# Nanobody replacements against a Nitrospira DUF2489 protein

The target is a DUF2489 domain-containing protein from Nitrospira, and the sequence used may be just one domain of it.

Target sequence: MSLPDIIKARKLAELRTVATAMIEDRMHLVEGTRKINRLRFEIDEPGHEVFNAIIAFEDDTEAFPIGKLRAEYEPNHLKRLDDKMNKLIDDCKPDILAACQEILRTFPKGGEV

The site is mostly helical and mixes acidic side chains with nonpolar surface. The binder is a nanobody of 125 residues.

Starting sequence: QVQLVETGGGLVQTGGSLRLSCKASGRNIRNLAMGWFRQAPGKERDFVAKIGWSGRITTYADSVKGRFTISRDNASNMVYLLMNNLKPEDTAVYYCAARSFGRSGGYSPEDFDYWGQGTQVTVSS

Co-folded model of the target and the binder:
Amino acid sequence: MSLPDIIKARKLAELRTVATAMIEDRMHLVEGTRKINRLRFEIDEPGHEVFNAIIAFEDDTEAFPIGKLRAEYEPNHLKRLDDKMNKLIDDCKPDILAACQEILRTFPKGGEV
Amino acid sequence: QVQLVETGGGLVQTGGSLRLSCKASGRNIRNLAMGWFRQAPGKERDFVAKIGWSGRITTYADSVKGRFTISRDNASNMVYLLMNNLKPEDTAVYYCAARSFGRSGGYSPEDFDYWGQGTQVTVSS
């Protein structure tokens, strides 16, 4: 197995790990969406239709601060953004989790069936 | 391929209301960001409103904020623009527009890939 094949297999495993963590409520949905949006390029499948809901949700949520960037926001403004983001997450969660399940079906562990 | 067809334009008095509709075909709009633009005679095509996938993230031009409401119905493949308290300066050809998600959303016509033929809105004094 070549080094590029090993790297792609590792990224596919990471994709499955992120999707699973989102389904199991162990990863914030916006955080997981941004990770999957990067990973679709790293596995050389950026246009696969299984990612369509992830891409659309990332576009809807791109303006919400997560991680270290949150420290740059005025607290009342950040609270208003969080309220809007959380309501959006609640509304979209069934569709995003369904997309995560389709990702797991589309990119299963190699050689296992 | 997406084909967009606008309807609902017409002549209305100042202070009146119209509801524009945009029927999409060829592709499910669930995967598209949708918007409305307008072009008055002798002017460039100007942004009016944009709506994201969820239907909850909307953006409006300052000149229409509070008077116009964009909405989408993904099940019927429709986008709407409800226009209230219309003014003569709202007179224009109104265009429905779409783009694929995953591109950072500007408000310029250059950011949109698919366009309808337009529907005329005329607001009389």
């Amino acid at each position: 197995m070549s080094l590029p094949d090993i790297i792609k297999a590792r990224k596919l495993a990471e994709l499955r790990t992120v999707a699973t963590a989102m389904i199991e409520d162990r990863m914030h949905l916006v955080e997981g969406t941004r990770k999957i949006n990067r990973l679709r390029f790293e596995i050389d499948e950026p246009g696969h239709e299984v990612f369509n809901a992830i891409i659309a949700f990332e576009d809807d949520t791109e303006a919400f601060p997560i991680g270290k960037l949150r420290a740059e926001y005025e607290p009342n403004h950040l609270k208003r953004l969080d309220d809007k983001m959380n309501k959006l997450i609640d509304d979209c969660k069934p569709d995003i989790l369904a997309a995560c399940q389709e990702i797991l079906r589309t990119f299963p562990k190699g050689g296992e069936v | 391929q997406v084909q967009l067809v606008e309807t609902g334009g017409g002549l209305v008095q100042t202070g009146g209301s119209l509801r524009l509709s945009c029927k999409a075909s060829g592709r499910n709009i669930r995967n598209l960001a949708m918007g409305w633009f307008r072009q008055a005679p002798g002017k460039e095509r100007d942004f009016v409103a944009k709506i994201g996938w969820s239907g909850r993230i909307t953006t409006y031009a300052d000149s229409v904020k509070g008077r116009f409401t964009i909405s989408r119905d993904n099940a019927s493949n429709m986008v709407y623009l409800l226009m209230n308290n219309l003014k003569p300066e709202d007179t224009a050809v109104y265009y429905c527009a779409a783009r694929s998600f995953g591109r950072s959303g500007g408000y310029s016509p250059e950011d949109f890939d698919y366009w309808g033929q337009g529907t005329q809105v005329t607001v009389s004094s």

Numbering runs sequentially along each chain, without an antibody scheme. All structures, and all gains, losses and neutral effects, are computational estimates rather than measurements.

At the start, binder Trp53 in CDR2 lies against target Ala53, Ala56, Phe57, Cys92, Asp95 and Ile96, and its backbone hydrogen-bonds to target Asp60. Binder Ser54, Arg56 and Ile57 together cover target Asp60, Leu88 and Asp91. In CDR1, Arg30 pairs with target Asp95 and Asn31 touches target Asn52, while CDR3 contributes Phe101. Each variant is made from, and compared with, the best design so far, called the template.

## Variant 1: G52A

Binder Gly52 in CDR2, which only grazes target Asp60, becomes alanine. Bottom line on G52A: poorer predicted binding. The variant has no reliable pose, so its contacts cannot explain the loss. The loop may need glycine's small size or backbone freedom, and the template keeps it.

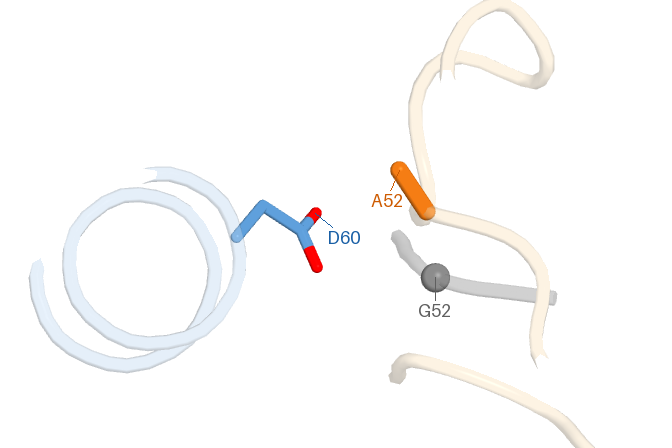
G52A beside target Asp60, with the old side chain gray, the new one orange and the target's residues blue. The close-ups each come from a single predicted structure, whose polar contacts are dashed; some don't hold up in repeat predictions, and the text doesn't count them.

## Variant 2: S54Q and R56H

Glutamine replaces binder Ser54, which hydrogen-bonds to target Asp60 through both backbone and side chain. Histidine replaces binder Arg56, which rests on target Leu88 and forms a salt bridge with Asp91. This variant's engagement with the target likely fades, and neither replacement is kept. No dependable pose emerges. Disturbed polar contacts could be responsible, but the two effects cannot be separated.

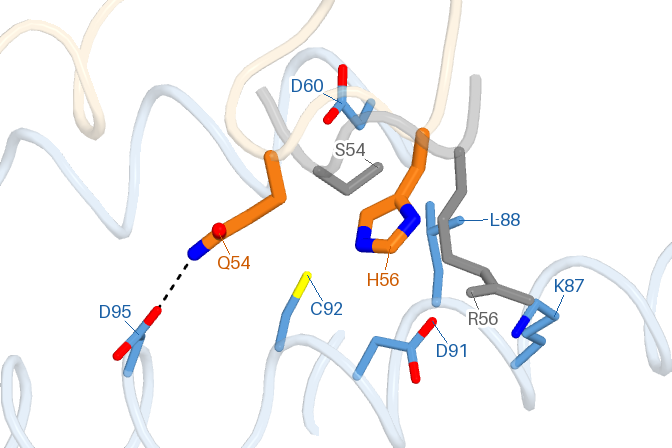
S54Q and R56H with target Asp60, Leu88, Asp91 and their neighbors.

## Variant 3: R56L

Binder Arg56 alone now changes, putting leucine in place of the partner of target Leu88 and Asp91. R56L is likely an improvement, and it enters the template.

Leu56 lies against target Lys87 and Leu88, and its backbone hydrogen-bonds to target Lys84. A neutral, nonpolar side chain plausibly suits this lysine-flanked leucine better than a positive one. The interface also shifts elsewhere: binder Asn28 bonds to target Glu49 and binder Arg99 pairs with target Asp59, while binder Trp53 and Phe101 give up some packing.

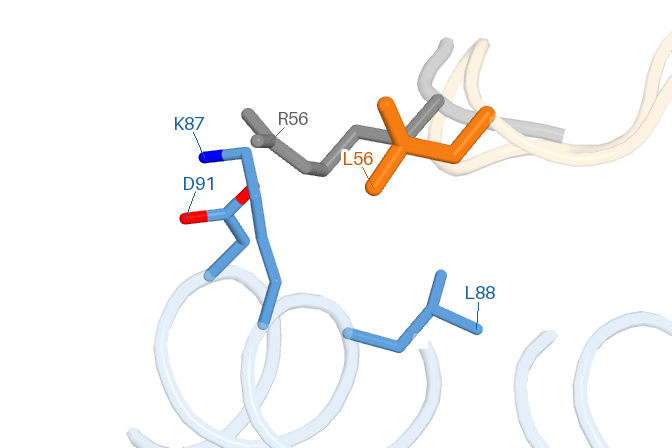
R56L with target Lys87, Leu88 and Asp91.

## Variant 4: A33E

Binder Ala33 in CDR1, in marginal contact with target Asp59, becomes glutamate. With A33E, predicted binding weakens sharply, so Ala33 stays. The nanobody cannot be placed with confidence. A longer, negative side chain probably crowds this spot or is repelled by the aspartate.

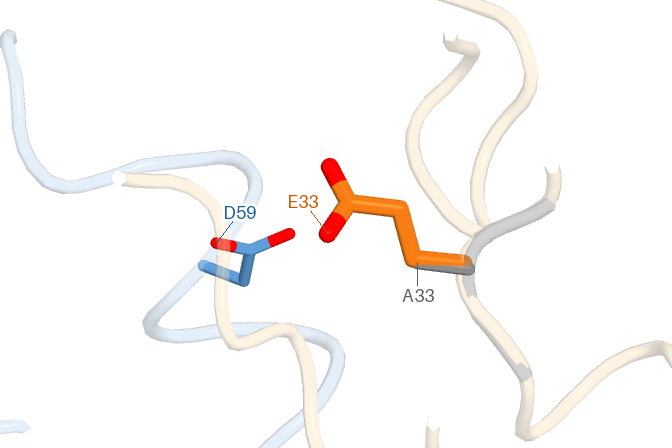
A33E near target Asp59, with the variant laid onto the earlier design's pose.

## Variant 5: N31F

Binder Asn31, which touches target Ala53 in the current template, becomes phenylalanine. Bottom line on N31F: improved predicted binding. The ring keeps the contact with target Ala53 and also reaches Asn52 and Asp95. The small alanine likely leaves room for a broad side chain to cover more of the helix. Phe31 is carried forward.

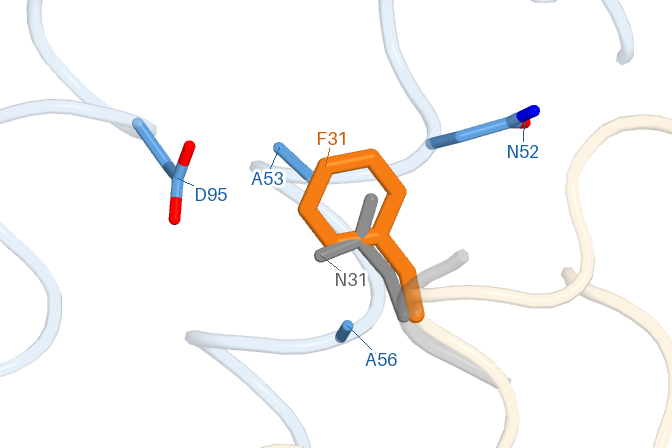
N31F with target Asn52, Ala53, Ala56 and Asp95.

## Variant 6: F31I and L56A

Isoleucine replaces binder Phe31, which covers target Asn52, Ala53 and Asp95, and alanine replaces binder Leu56, which meets target Lys87 and Leu88. The variant's engagement with the target likely fades a great deal, and the template stands. There is no trustworthy pose to inspect. Both replacements shrink a contacting side chain, so lost packing is a reasonable guess, though neither can be singled out.

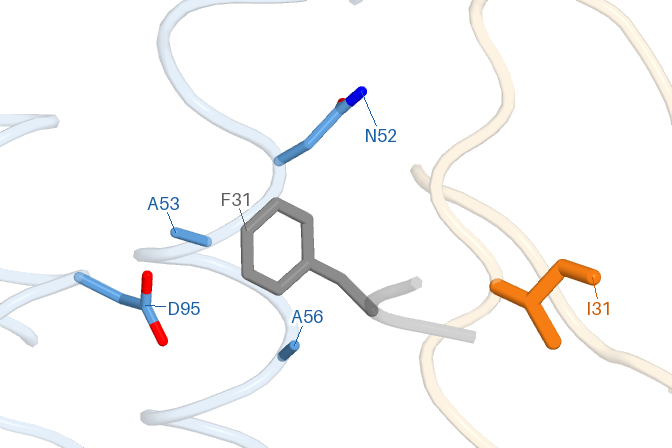
F31I near target Asn52, Ala53, Ala56 and Asp95, with the variant overlaid on the earlier pose.

## Variant 7: F101L

Binder Phe101, now resting on target Asn52 and Ile55, becomes leucine. F101L is likely an improvement, and the template takes it up.

Leu101 holds those contacts and adds target Ala56, suggesting that a compact, branched side chain fits the helix better than the ring. Binder Phe31 also trades target Asp95 for Ala56, and binder Asn28 moves its hydrogen bond from target Glu49 to Asn52.

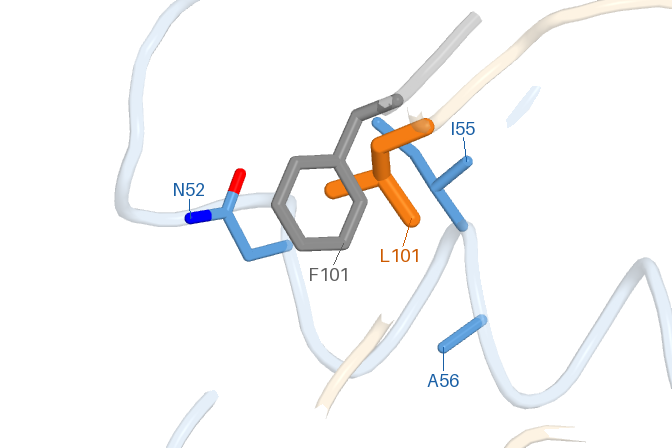
F101L with target Asn52, Ile55 and Ala56.

## Variant 8: D111A

Binder Asp111 in CDR3, which has no persistent contact with the target, becomes alanine. With D111A, predicted binding holds about steady. Alanine makes no lasting contact either, so this charge is probably too far from the acidic site to matter. The template retains Asp111.

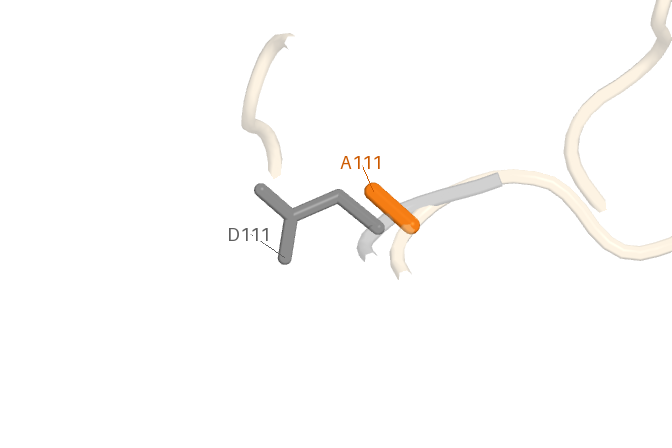
D111A, with no target residue close enough to be drawn.

## Variant 9: F31I and G52V

Binder Phe31, lying over target Asn52, Ala53 and Ala56, becomes isoleucine, while binder Gly52, just brushing target Asp60, becomes valine. Bottom line on this pair: much poorer predicted binding, and both are dropped. No convincing pose is found. The G52A result makes valine a suspect, but F31I may contribute too.

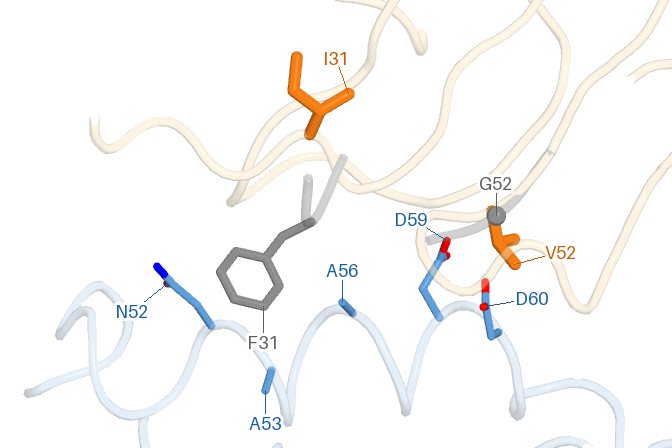
F31I and G52V laid onto the earlier pose, with target Asn52, Ala53, Ala56, Asp59 and Asp60.

## Variant 10: G52R

Arginine replaces binder Gly52 at its glancing contact with target Asp60. The G52R variant's engagement with the target likely fades steeply, so it is set aside.

Arg52 forms salt bridges with target Asp59 and Asp60 and hydrogen-bonds to the backbone of Asp59. However, binder Trp53 loses its backbone bond to target Asp60. The charges are complementary, but fitting in so much bulk apparently costs more than they return.

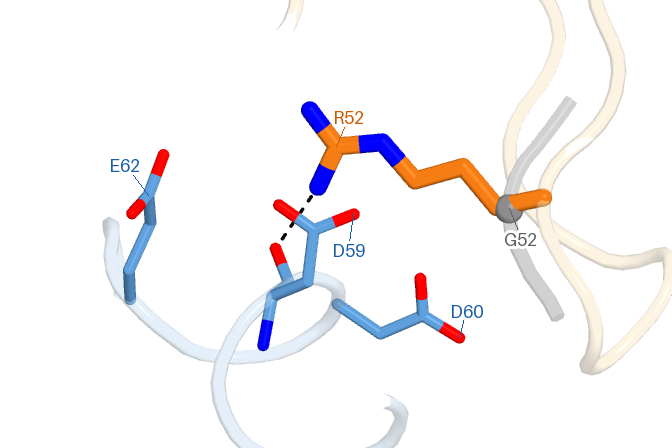
G52R with target Asp59, Asp60 and Glu62.

## Variant 11: G52Y

Binder Gly52, at the edge of contact with target Asp60, becomes tyrosine. G52Y is likely a large setback, and glycine remains.

The ring lies against target Asp59 and Asp60, and binder Leu56 regains a backbone bond to target Lys84. These added contacts do not explain the decline. Small, charged and aromatic replacements all fare worse here, which points to a loop shape that depends on glycine.

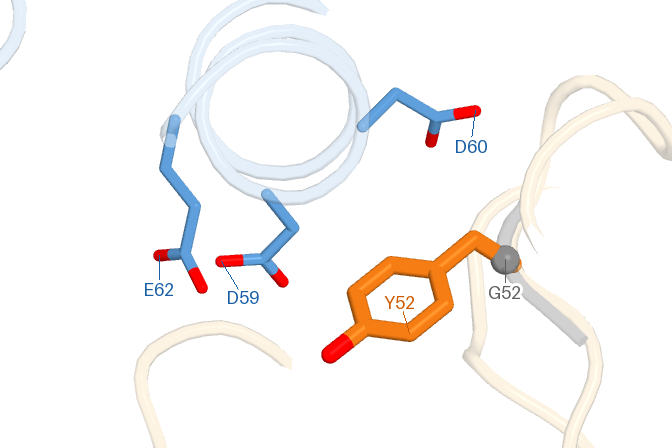
G52Y with target Asp59, Asp60 and Glu62.

## Variant 12: S54N

Binder Ser54, hydrogen-bonded to target Asp60, becomes asparagine. With S54N, predicted binding weakens, leaving the template unchanged.

Asn54 instead bonds to target Asp91 and touches Cys92. Binder Trp53 exchanges its backbone bond to target Asp60 for a side-chain one, and binder Leu56 leaves target Lys87. The new contacts seem too little to repay what serine provides.

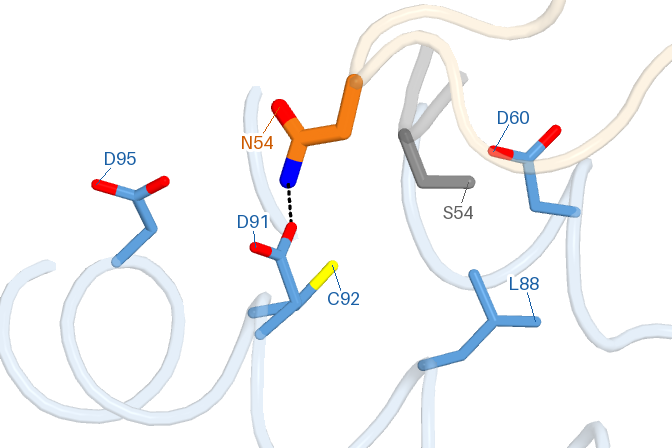
S54N with target Asp60, Leu88, Asp91, Cys92 and Asp95.

## Variant 13: L101M

Methionine replaces binder Leu101, which sits against target Asn52, Ile55 and Ala56. Bottom line on L101M: far poorer predicted binding, so leucine stays.

Met101 touches the same residues, and local contacts alone do not account for the drop. Elsewhere, binder Asn28 loses its bond to target Asn52, and binder Trp53 its backbone bond to target Asp60. The longer, more flexible side chain may seat the nanobody differently.

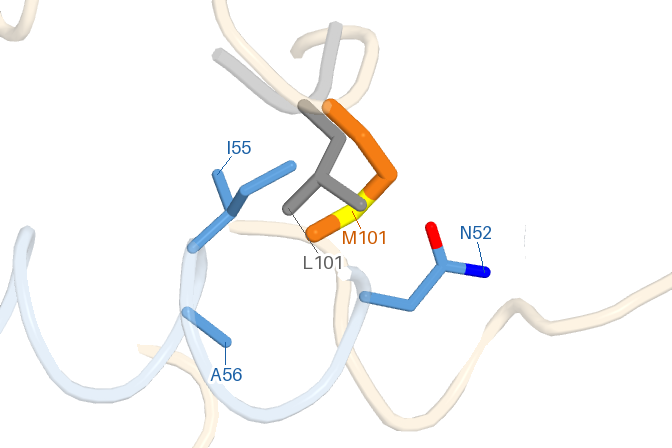
L101M with target Asn52, Ile55 and Ala56.

## Variant 14: S54L

Leucine replaces binder Ser54, a hydrogen-bond partner of target Asp60. The S54L variant's engagement with the target likely fades severely, and it is not kept.

Leu54 presses against target Asp91 and Cys92, while binder Trp53 gains bonds to target Ala56 and Asp60 but loses touch with Asp95. A nonpolar side chain beside a carboxylate probably offers little in return for serine's hydrogen bonds.

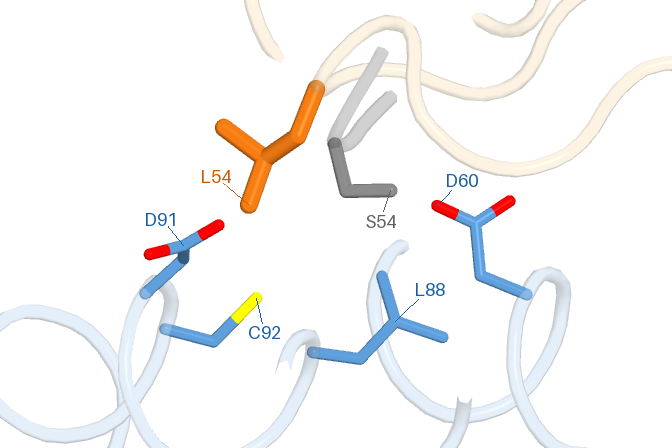
S54L with target Asp60, Leu88, Asp91 and Cys92.

## Variant 15: S54R and G102S

Binder Ser54, still bonded to target Asp60, becomes arginine. Binder Gly102 in CDR3, which skims target Arg40 and Ile55, becomes serine. The pair is likely an improvement, and both enter the template.

Arg54 stretches along target Leu88 and Cys92 and forms salt bridges with Asp91 and Asp95, whereas Ser102 makes no stable contact. Binder Lys50 now pairs with target Asp59. Binder Trp53 regains target Ala53 but loses its backbone bond to Asp60, and binder Leu101 leaves target Ala56. Charge pairing may compensate for leaving target Asp60 in a way that neutral replacements at position 54 cannot. Still, neither replacement is tested alone, so the gain belongs to the pair.

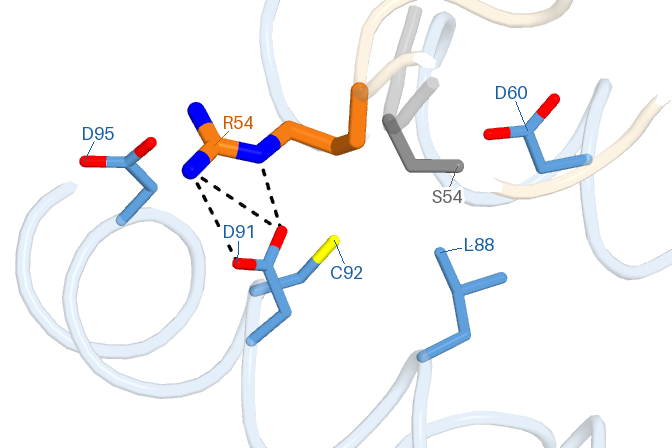
S54R with target Asp60, Leu88, Asp91, Cys92 and Asp95.

## Variant 16: L32P

Binder Leu32 in CDR1, which has no consistent target contact, becomes proline. With L32P, predicted binding weakens greatly, and leucine is retained. The pose is too uncertain to read. Proline restricts the backbone and removes its amide hydrogen, which could distort the loop carrying binder Phe31.

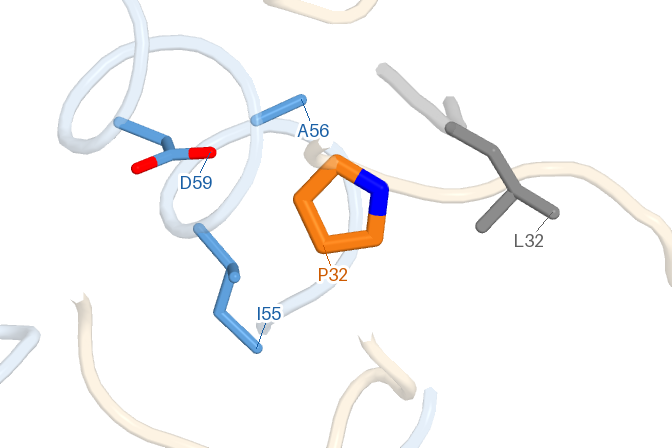
L32P laid onto the earlier pose, with target Ile55, Ala56 and Asp59.

## The resulting design

The best design is variant 15, which carries N31F, S54R, R56L, F101L and G102S. It is predicted to bind far better than the start, and its interface is modelled with confidence.

Final sequence: QVQLVETGGGLVQTGGSLRLSCKASGRNIRFLAMGWFRQAPGKERDFVAKIGWRGLITTYADSVKGRFTISRDNASNMVYLLMNNLKPEDTAVYYCAARSLSRSGGYSPEDFDYWGQGTQVTVSS

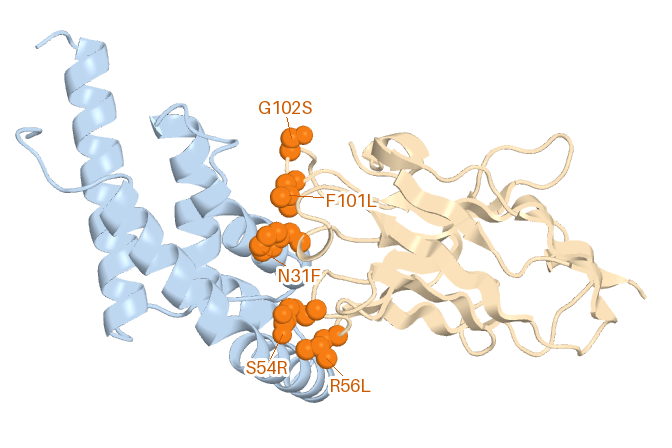
The whole final complex, with the target pale blue, the binder pale orange and side chains that differ from the start as orange spheres.

## What this target wants from a binder

The predictions favor a nonpolar center. Binder Trp53 spans target Ala53, Ala56, Phe57 and Cys92, and binder Ile57 reaches target Phe64 and Leu88, although neither position is varied. Beside them, the preferred binder side chains are an aromatic ring at 31 over target Ala53, leucine at 56 against target Leu88, and leucine at 101 against target Ile55.

Around that center, the favored design meets the target's acids with positive charge. Binder Arg54, introduced together with Ser102, pairs with target Asp91 and Asp95. Binder Arg27 meets target Glu49, binder Arg30 meets target Asp95, and binder Lys50 and Arg99 share target Asp59.

The predictions also favor keeping glycine at binder position 52, even when a larger residue would add contacts. They argue against proline at 32, glutamate at 33, asparagine or leucine at 54, methionine at 101, and shrinking 31 and 56 together.